# Fitting an antibody to a charged and greasy site on UPF0201 protein IPdc08_01048

How does an antibody grip a surface where lysines, acidic side chains and exposed hydrophobic groups lie close together? Covering a hydrophobic group releases water favorably, but covering a charge is costly unless a partner takes the water's place. Our target, the archaeal UPF0201 protein IPdc08_01048, poses this problem to an antibody Fv.

Target sequence: MKISLKAVIYPTENSEKVSKAVKNIFPDLKLEVEKRKGYSVIKGKAKEIKALEKLYKMLRKEKILDTARNALMRTKQEDKVFFTINKQAAYVGRLNFSVESTLGAIEVEIEDGNIDVFIDWLAPETFEGKEI

Starting design: VH: DVQLQESGPSLVKPSQTLSLTCSVTGDSIFDNGWSWIRKFPGNRLEYMGYVDDDGDTYYNPSLKSRISITRDTSKNQYYLDLNSVTTEDTATYYCANLRGYYWGQGTLVTVSA VL: DIVLTQSPATLSVTPGNSVSLSCRASQSVSPFLHWYQQKSHESPRLLIKFATTLESGIPSRFSGSGSGTDFTLSINSVETEDFGMYFCQQLYELPYTFGGGTKLEIK

The predicted pose of the binder on its target:
Amino acid sequence: MKISLKAVIYPTENSEKVSKAVKNIFPDLKLEVEKRKGYSVIKGKAKEIKALEKLYKMLRKEKILDTARNALMRTKQEDKVFFTINKQAAYVGRLNFSVESTLGAIEVEIEDGNIDVFIDWLAPETFEGKEI
Amino acid sequence: DVQLQESGPSLVKPSQTLSLTCSVTGDSIFDNGWSWIRKFPGNRLEYMGYVDDDGDTYYNPSLKSRISITRDTSKNQYYLDLNSVTTEDTATYYCANLRGYYWGQGTLVTVSA
Amino acid sequence: DIVLTQSPATLSVTPGNSVSLSCRASQSVSPFLHWYQQKSHESPRLLIKFATTLESGIPSRFSGSGSGTDFTLSINSVETEDFGMYFCQQLYELPYTFGGGTKLEIK
């Protein structure tokens, strides 16, 4: 499994707040900040399922498994999925998969030879609001 | 089909470096990493580490500073180097893909004076 | 490290009978657990992936069950070729640790 994370930090944004937004969802990810011309980029990598444990728990606490599954299934290709998390929501400890900000989102890519097992683990199908 | 085969010495003296090669043949769309695992006398298995398709590595903390895993993509090979071996490193060494679907036949390495 | 405890250490069975082998994890790893068979002088052979999925080419008398911390490998009507060692491995957290094994032997 490969987990890749990227979030752009625009000049009008506070880099400490963007970093906190990322760490609220991915507390165990090791983050690097790369400076670019006119902006910065937070990058993170991990190679084990444990790095997604907080996300797994948040999806269930906020009862948004169906939304998350739809987002994953829309982007599934070969052995990859891609999804985005709203920065502003993440900063306050909430999950939102919309990309409605001109300042971008937290971009996450998951690559796994058994991507269907990953999708079913993270965001299983539900019946009457319960996991099945 | 993916096939893996270990090669290297069967006998190594204490304090030397144990060096093994894994030769990989065939295709696999599910694999992005290649592992080393060893089985001690008494049937205890230990996950040693891996190298992935980007060249990134993981080493078990129990072997940290003694282990190195490298690859040569042009030869379809990856390698284990274990430094400063003792008799406690006597084991059957396996190469395997990261997900555990494909294993080599294993090679017994004895560390003895 | 996640510790996997397999029990029993040795299981004696008459061919034709059914058995269950236990693997207990020190924390939840579900479903990221594999079961392997290893016969004398052979490499490990994957039997069950992700706790419950039978690997291609493995006889249907093998099945996996369990969730959370408790996992079971079941062999319905043991055959003589089934004798050997059985290991579980977790793939939730590095290092991807193994259980101590269960030896399945003829009674």

Every structure and every change in binding described here is a computational prediction, unconfirmed by measurement. Antibody residues are labelled heavy or light, and numbering runs sequentially along each chain rather than following an antibody scheme.

At the start, CDR-H2 faces target Lys2 and Lys47, and CDR-H3 reaches target Asn114. CDR-L1 and CDR-L2 cover target Ile49, Val117 and Trp121, while CDR-L3 runs along target Lys47 to Lys50. Each design is built on the best design so far and compared with it.

## CDR-H2 and the light-chain aromatics

What happens when heavy D56G removes a side chain from CDR-H2?

Prediction: Affinity is computed to be lower, and the mutation is dropped. Heavy Asp56 rests against target Lys47, whereas glycine makes no lasting contact. The loss probably reflects the missing acidic group beside a lysine, and perhaps a more flexible loop.

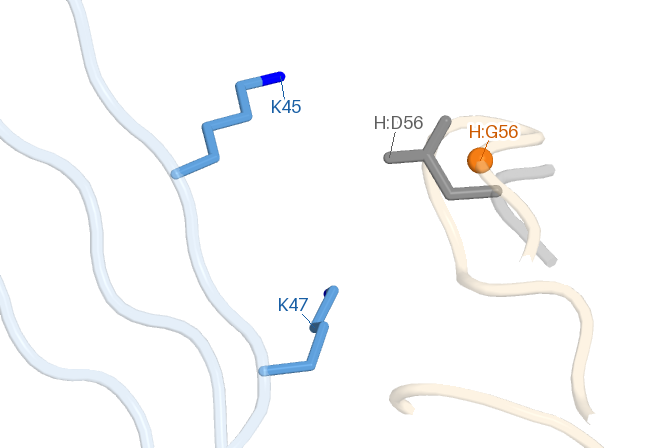
Heavy D56G is shown with the old side chain in gray, the new residue in orange, and target Lys45 and Lys47 in blue. Throughout, dashed lines are the polar contacts of just the one model drawn; the text goes by what most predictions agree on, which may be fewer bonds.

How does a design fare with heavy F30V in CDR-H1 and light F32M in CDR-L1?

Prediction: It is a far poorer predicted binder, so neither mutation is kept. Light Phe32 lies against target Ile49 and Trp121, while heavy Phe30 only grazes target Asp79. The mutant cannot be placed reliably on the target. Trading a flat ring for flexible methionine on the hydrophobic patch is a plausible cause, but the two mutations are not tested separately.

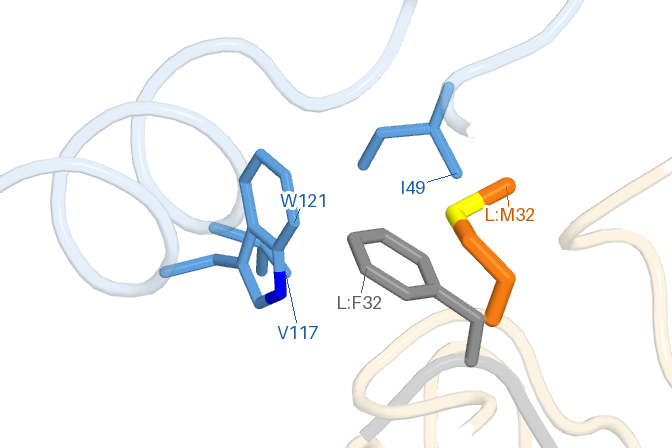
Light F32M appears with target Ile49, Val117 and Trp121.

What follows from pairing heavy D52G in CDR-H2 with light Y92E in CDR-L3?

Prediction: The pair is expected to reduce affinity, and the starting design stands. Light Tyr92 nestles against target Ile49 and Lys50, shares a backbone hydrogen bond with that lysine, and hydrogen-bonds to target Glu53. Heavy Asp52 only brushes target Lys2 and Lys47. The mutant docks differently, with light Glu92 pairing with target Lys35 and heavy Gly52 skimming target Arg36. The new salt bridge apparently cannot make up for the arrangement that is lost.

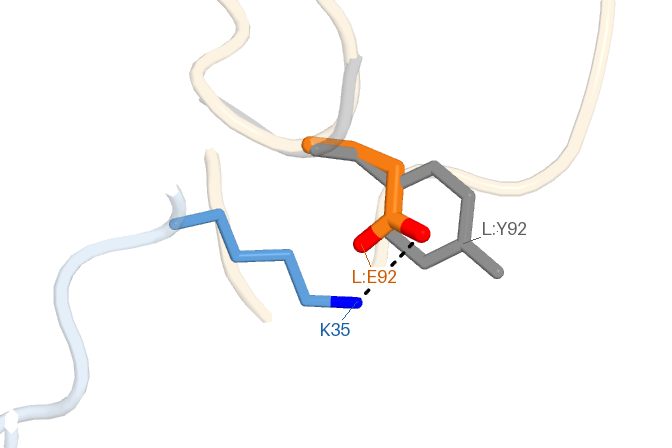
Light Y92E is shown beside target Lys35, with the two designs superimposed.

Does lengthening an acid by one methylene, as in heavy D52E, matter?

Prediction: Predicted affinity is lower, so aspartate stays. Glutamate touches target Lys2 and Lys47 just as lightly, but neighboring heavy Asp53 loses its salt bridge to target Lys2. Heavy Phe30 gains a contact with target Glu78, seemingly too little in exchange. Even a mutation that preserves charge can disturb its neighbors.

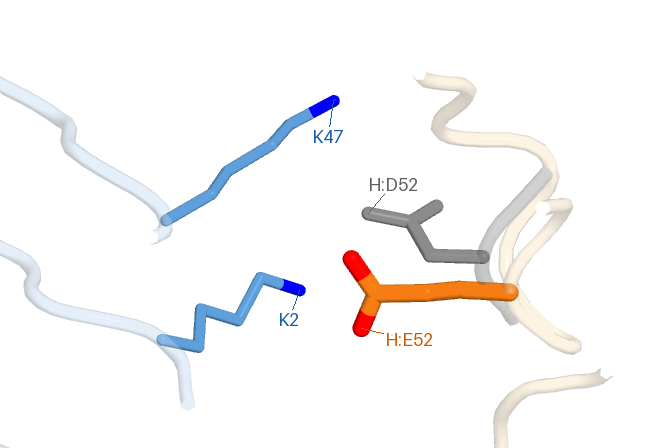
Heavy D52E is drawn with target Lys2 and Lys47.

What if heavy D52I is combined with light S30R in CDR-L1?

Prediction: Together they are predicted to destabilize the complex severely, and both are discarded. Heavy Asp52 has only its faint lysine contacts, and light Ser30 just reaches target Trp121. The mutant yields no trustworthy placement. Isoleucine removes a negative charge near lysines and arginine adds charged bulk, but the contacts do not reveal which matters.

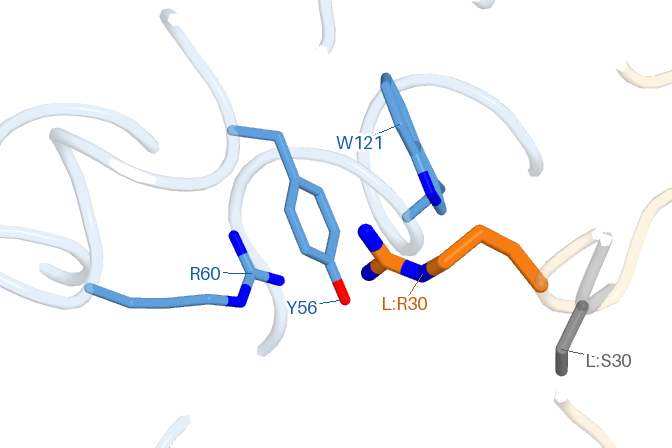
Light S30R is overlaid on the earlier complex, with target Tyr56, Arg60 and Trp121.

## CDR-H3

What does heavy Y101K, which exchanges a phenol ring for a flexible amine, do?

Prediction: Predicted affinity is higher, and this becomes the best design so far. Heavy Tyr101 hydrogen-bonds to target Asn114, whereas lysine has no persistent partner on the target. The contacts do not explain the gain, though they suggest that this hydrogen bond is dispensable.

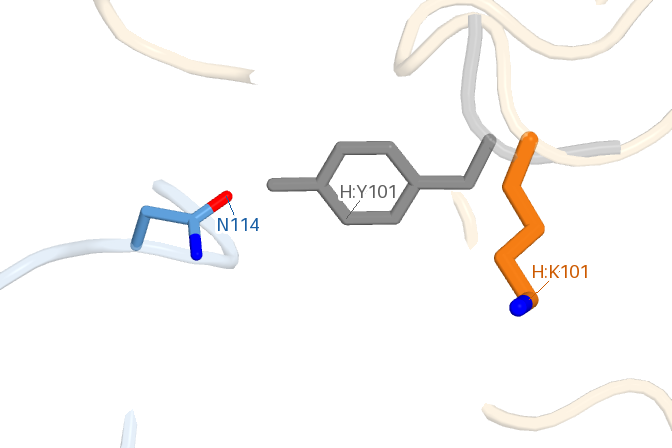
Heavy Y101K is shown with target Asn114.

## The loops around target Lys47

With heavy Lys101 in place, what is the effect of heavy D52Y?

Prediction: It is expected to reduce affinity sharply and is not kept. A large ring replaces the small acid near target Lys2 and Lys47, and the antibody no longer settles into a convincing position. Taken with heavy D52E, this suggests that the position needs a short side chain, probably an acidic one.

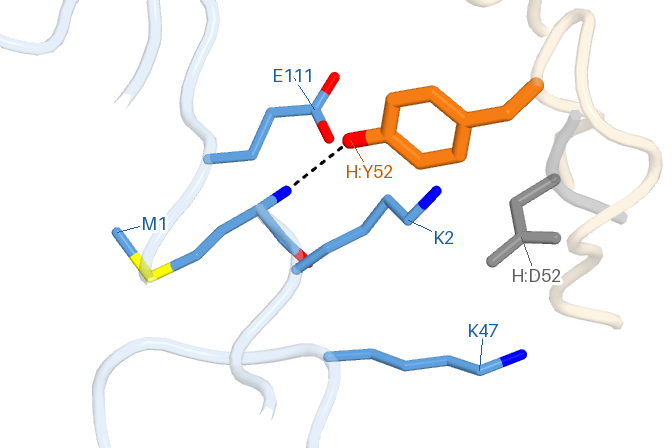
Heavy D52Y appears among target Met1, Lys2, Lys47 and Glu111.

How do two conservative mutations, heavy D53E and light Y96F, act together?

Prediction: They are predicted to stabilize the complex, and both are carried forward. Heavy Asp53 forms a salt bridge with target Lys2 alone, while the longer glutamate reaches both target Lys2 and Lys47. In CDR-L3, light Tyr96 gives up its hydrogen bond to the backbone of target Lys47, and phenylalanine leans on target Glu48 instead.

Nearby, heavy Asn32 gains a backbone hydrogen bond with target Lys47, and heavy Asp52 now presses against that lysine and pairs with target Lys45. This richer network may explain the gain, although neither mutation can be credited alone.

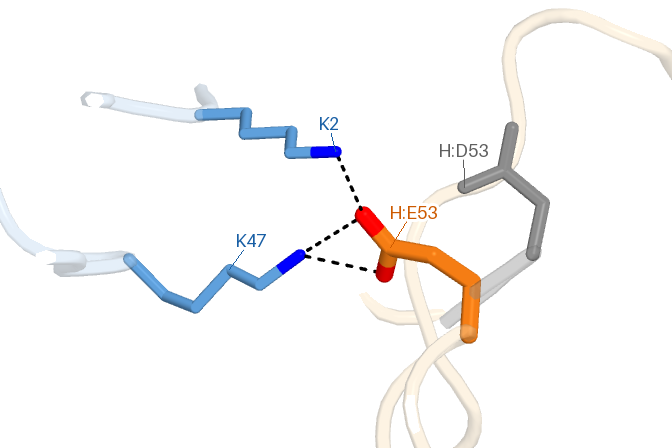
Heavy D53E is drawn with target Lys2 and Lys47.

## CDR-L1 beside target Trp121

What comes of placing a ring here with light S30Y?

Prediction: Predicted affinity is essentially unchanged, so serine stays. Where serine only grazes target Trp121, tyrosine lies against both target Tyr56 and Trp121. Light Thr53 also gains a hydrogen bond to target Asn114. The cost of ordering and desolvating these groups may cancel what the contacts contribute.

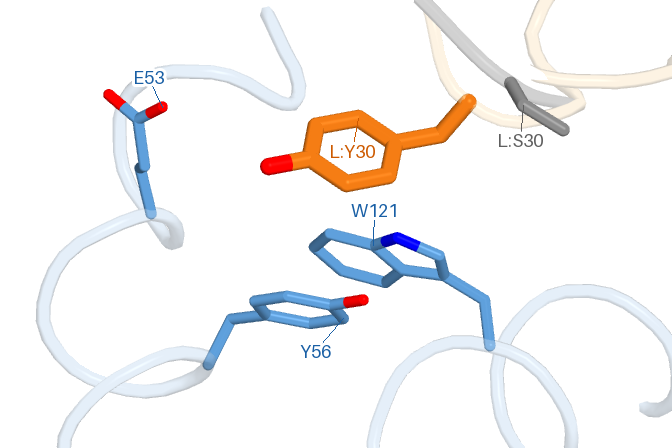
Light S30Y is shown with target Glu53, Tyr56 and Trp121.

## CDR-H2 beside target Lys45

How does the interface respond to heavy D54Y?

Prediction: Modelled affinity is much lower, and the mutation is dropped. In the best design so far, heavy Asp54 forms a salt bridge with target Lys45, having paired with target Lys2 at the start. With tyrosine, no dependable binding arrangement emerges. A bulky neutral ring presumably cannot stand in for a carboxylate among these lysines.

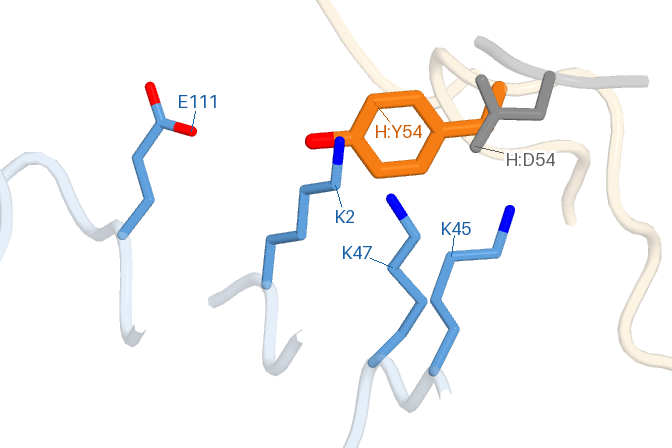
Heavy D54Y is overlaid on the earlier complex, with target Lys2, Lys45, Lys47 and Glu111.

And what about heavy D52T together with heavy D56R?

Prediction: This design is a much poorer predicted binder and is set aside. Both aspartates form salt bridges with target Lys45. After the mutations the antibody sits differently: heavy Thr52 brushes target Asp116, and heavy Arg56 pairs with target Asp79 and Asp116 while lying near the like charge of target Lys76. A far less acidic loop probably no longer suits the original lysine cluster, though each mutation's share is unknown.

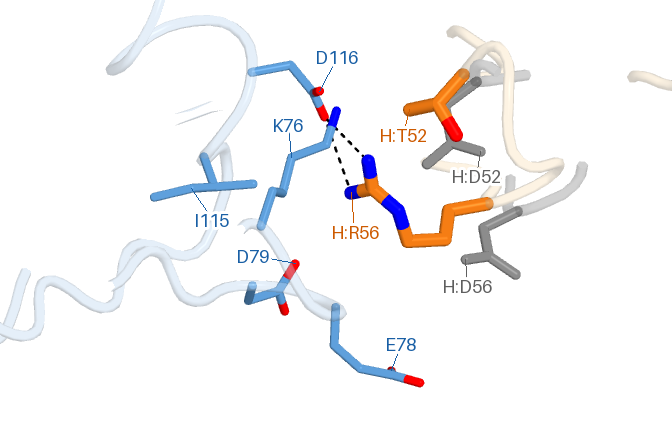
Heavy D56R and D52T are shown with the two designs superimposed, near target Lys76, Glu78, Asp79, Ile115 and Asp116.

## CDR-L3 and CDR-L2

What happens when light Y92L exchanges an aromatic side chain for an aliphatic one?

Prediction: The mutation is predicted to destabilize the complex greatly, so tyrosine remains. Light Tyr92 now makes backbone-to-backbone hydrogen bonds with target Ile49 and Lys50, fits against both, and touches and hydrogen-bonds to target Glu53. The leucine design has no reliable placement. Leucine lacks both ring and hydroxyl, which may be what holds the backbone in position for pairing.

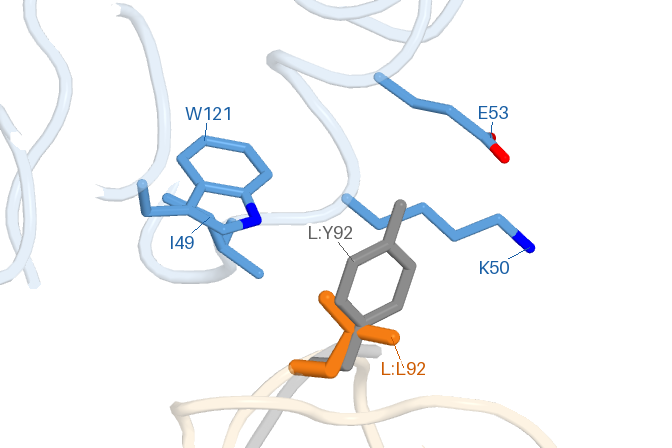
Light Y92L appears with target Ile49, Lys50, Glu53 and Trp121.

What does a long, positive side chain do in CDR-L2, as in light T53R?

Prediction: It is expected to enhance affinity and joins the best design so far. Threonine has no regular contact with the target. Arginine forms a salt bridge with target Asp116 and lies against target Val117. Its charged tip and hydrocarbon stem seem well suited to an acid with a hydrophobic neighbor.

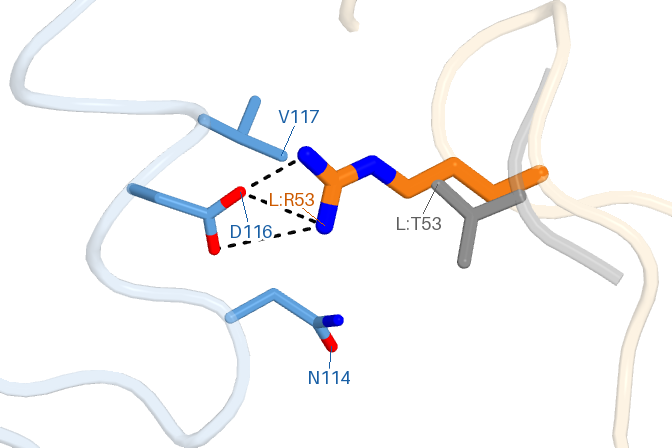
Light T53R is drawn with target Asn114, Asp116 and Val117.

How does light E93L, which removes a charge from CDR-L3, compare?

Prediction: It gives a poorer predicted binder, and glutamate is retained. By this stage light Glu93 rests against target Lys50 without the salt bridge seen at the start. Leucine keeps that contact, but light Tyr92 loses its packing against target Glu53. That disturbance, or weaker attraction to the lysine, may account for the loss.

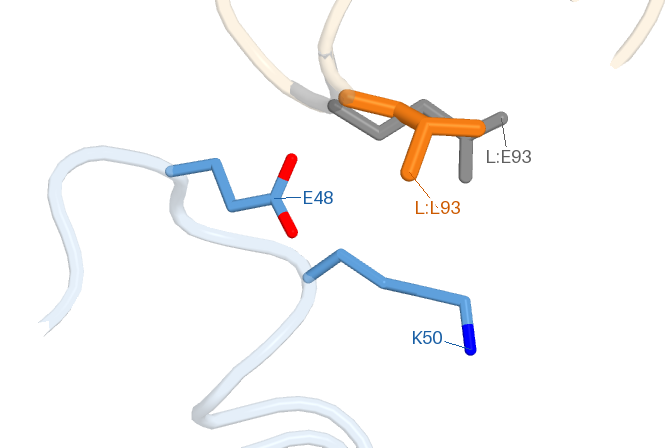
Light E93L is shown with target Glu48 and Lys50.

## The whole interface

The best design overall carries heavy D53E, heavy Y101K, light T53R and light Y96F. Its predicted affinity is far higher than that of the starting design, and its interface is modelled with confidence.

Final design: VH: DVQLQESGPSLVKPSQTLSLTCSVTGDSIFDNGWSWIRKFPGNRLEYMGYVDEDGDTYYNPSLKSRISITRDTSKNQYYLDLNSVTTEDTATYYCANLRGKYWGQGTLVTVSA VL: DIVLTQSPATLSVTPGNSVSLSCRASQSVSPFLHWYQQKSHESPRLLIKFATRLESGIPSRFSGSGSGTDFTLSINSVETEDFGMYFCQQLYELPFTFGGGTKLEIK

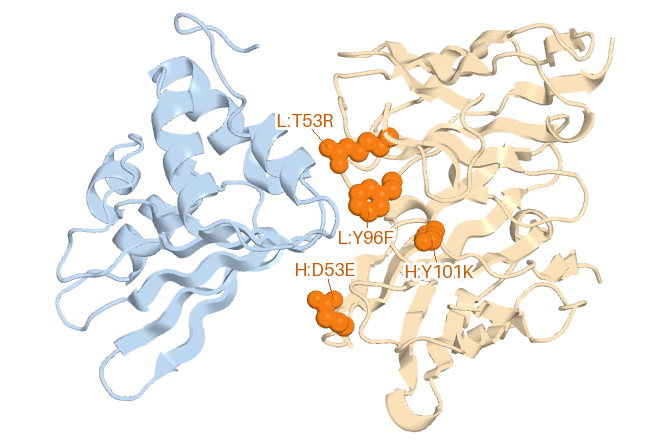
The whole final complex is shown with the target in pale blue, the antibody in pale orange, and side chains that differ from the start as orange spheres.

The predictions favor an acidic CDR-H2 facing target Lys2, Lys45 and Lys47: short aspartates at heavy 52, 54 and 56, with glutamate at heavy 53, whose benefit is seen only alongside light Phe96. On the light chain they favor aromatic rings, with Phe32 and Phe50 covering the patch formed by target Ile49, Val117, Phe118 and Trp121, although neither is tested alone. Light Tyr92 appears to anchor CDR-L3 against target Ile49, Lys50 and Glu53, helped by an acid at light 93. Arginine suits light 53, where it reaches target Asp116, and lysine is preferred to tyrosine at heavy 101 for unclear reasons.

They argue against removing the CDR-H2 acids or replacing them with rings, lengthening heavy Asp52, and giving up light Tyr92. Extra contacts alone, as with tyrosine at light 30, need not raise predicted affinity.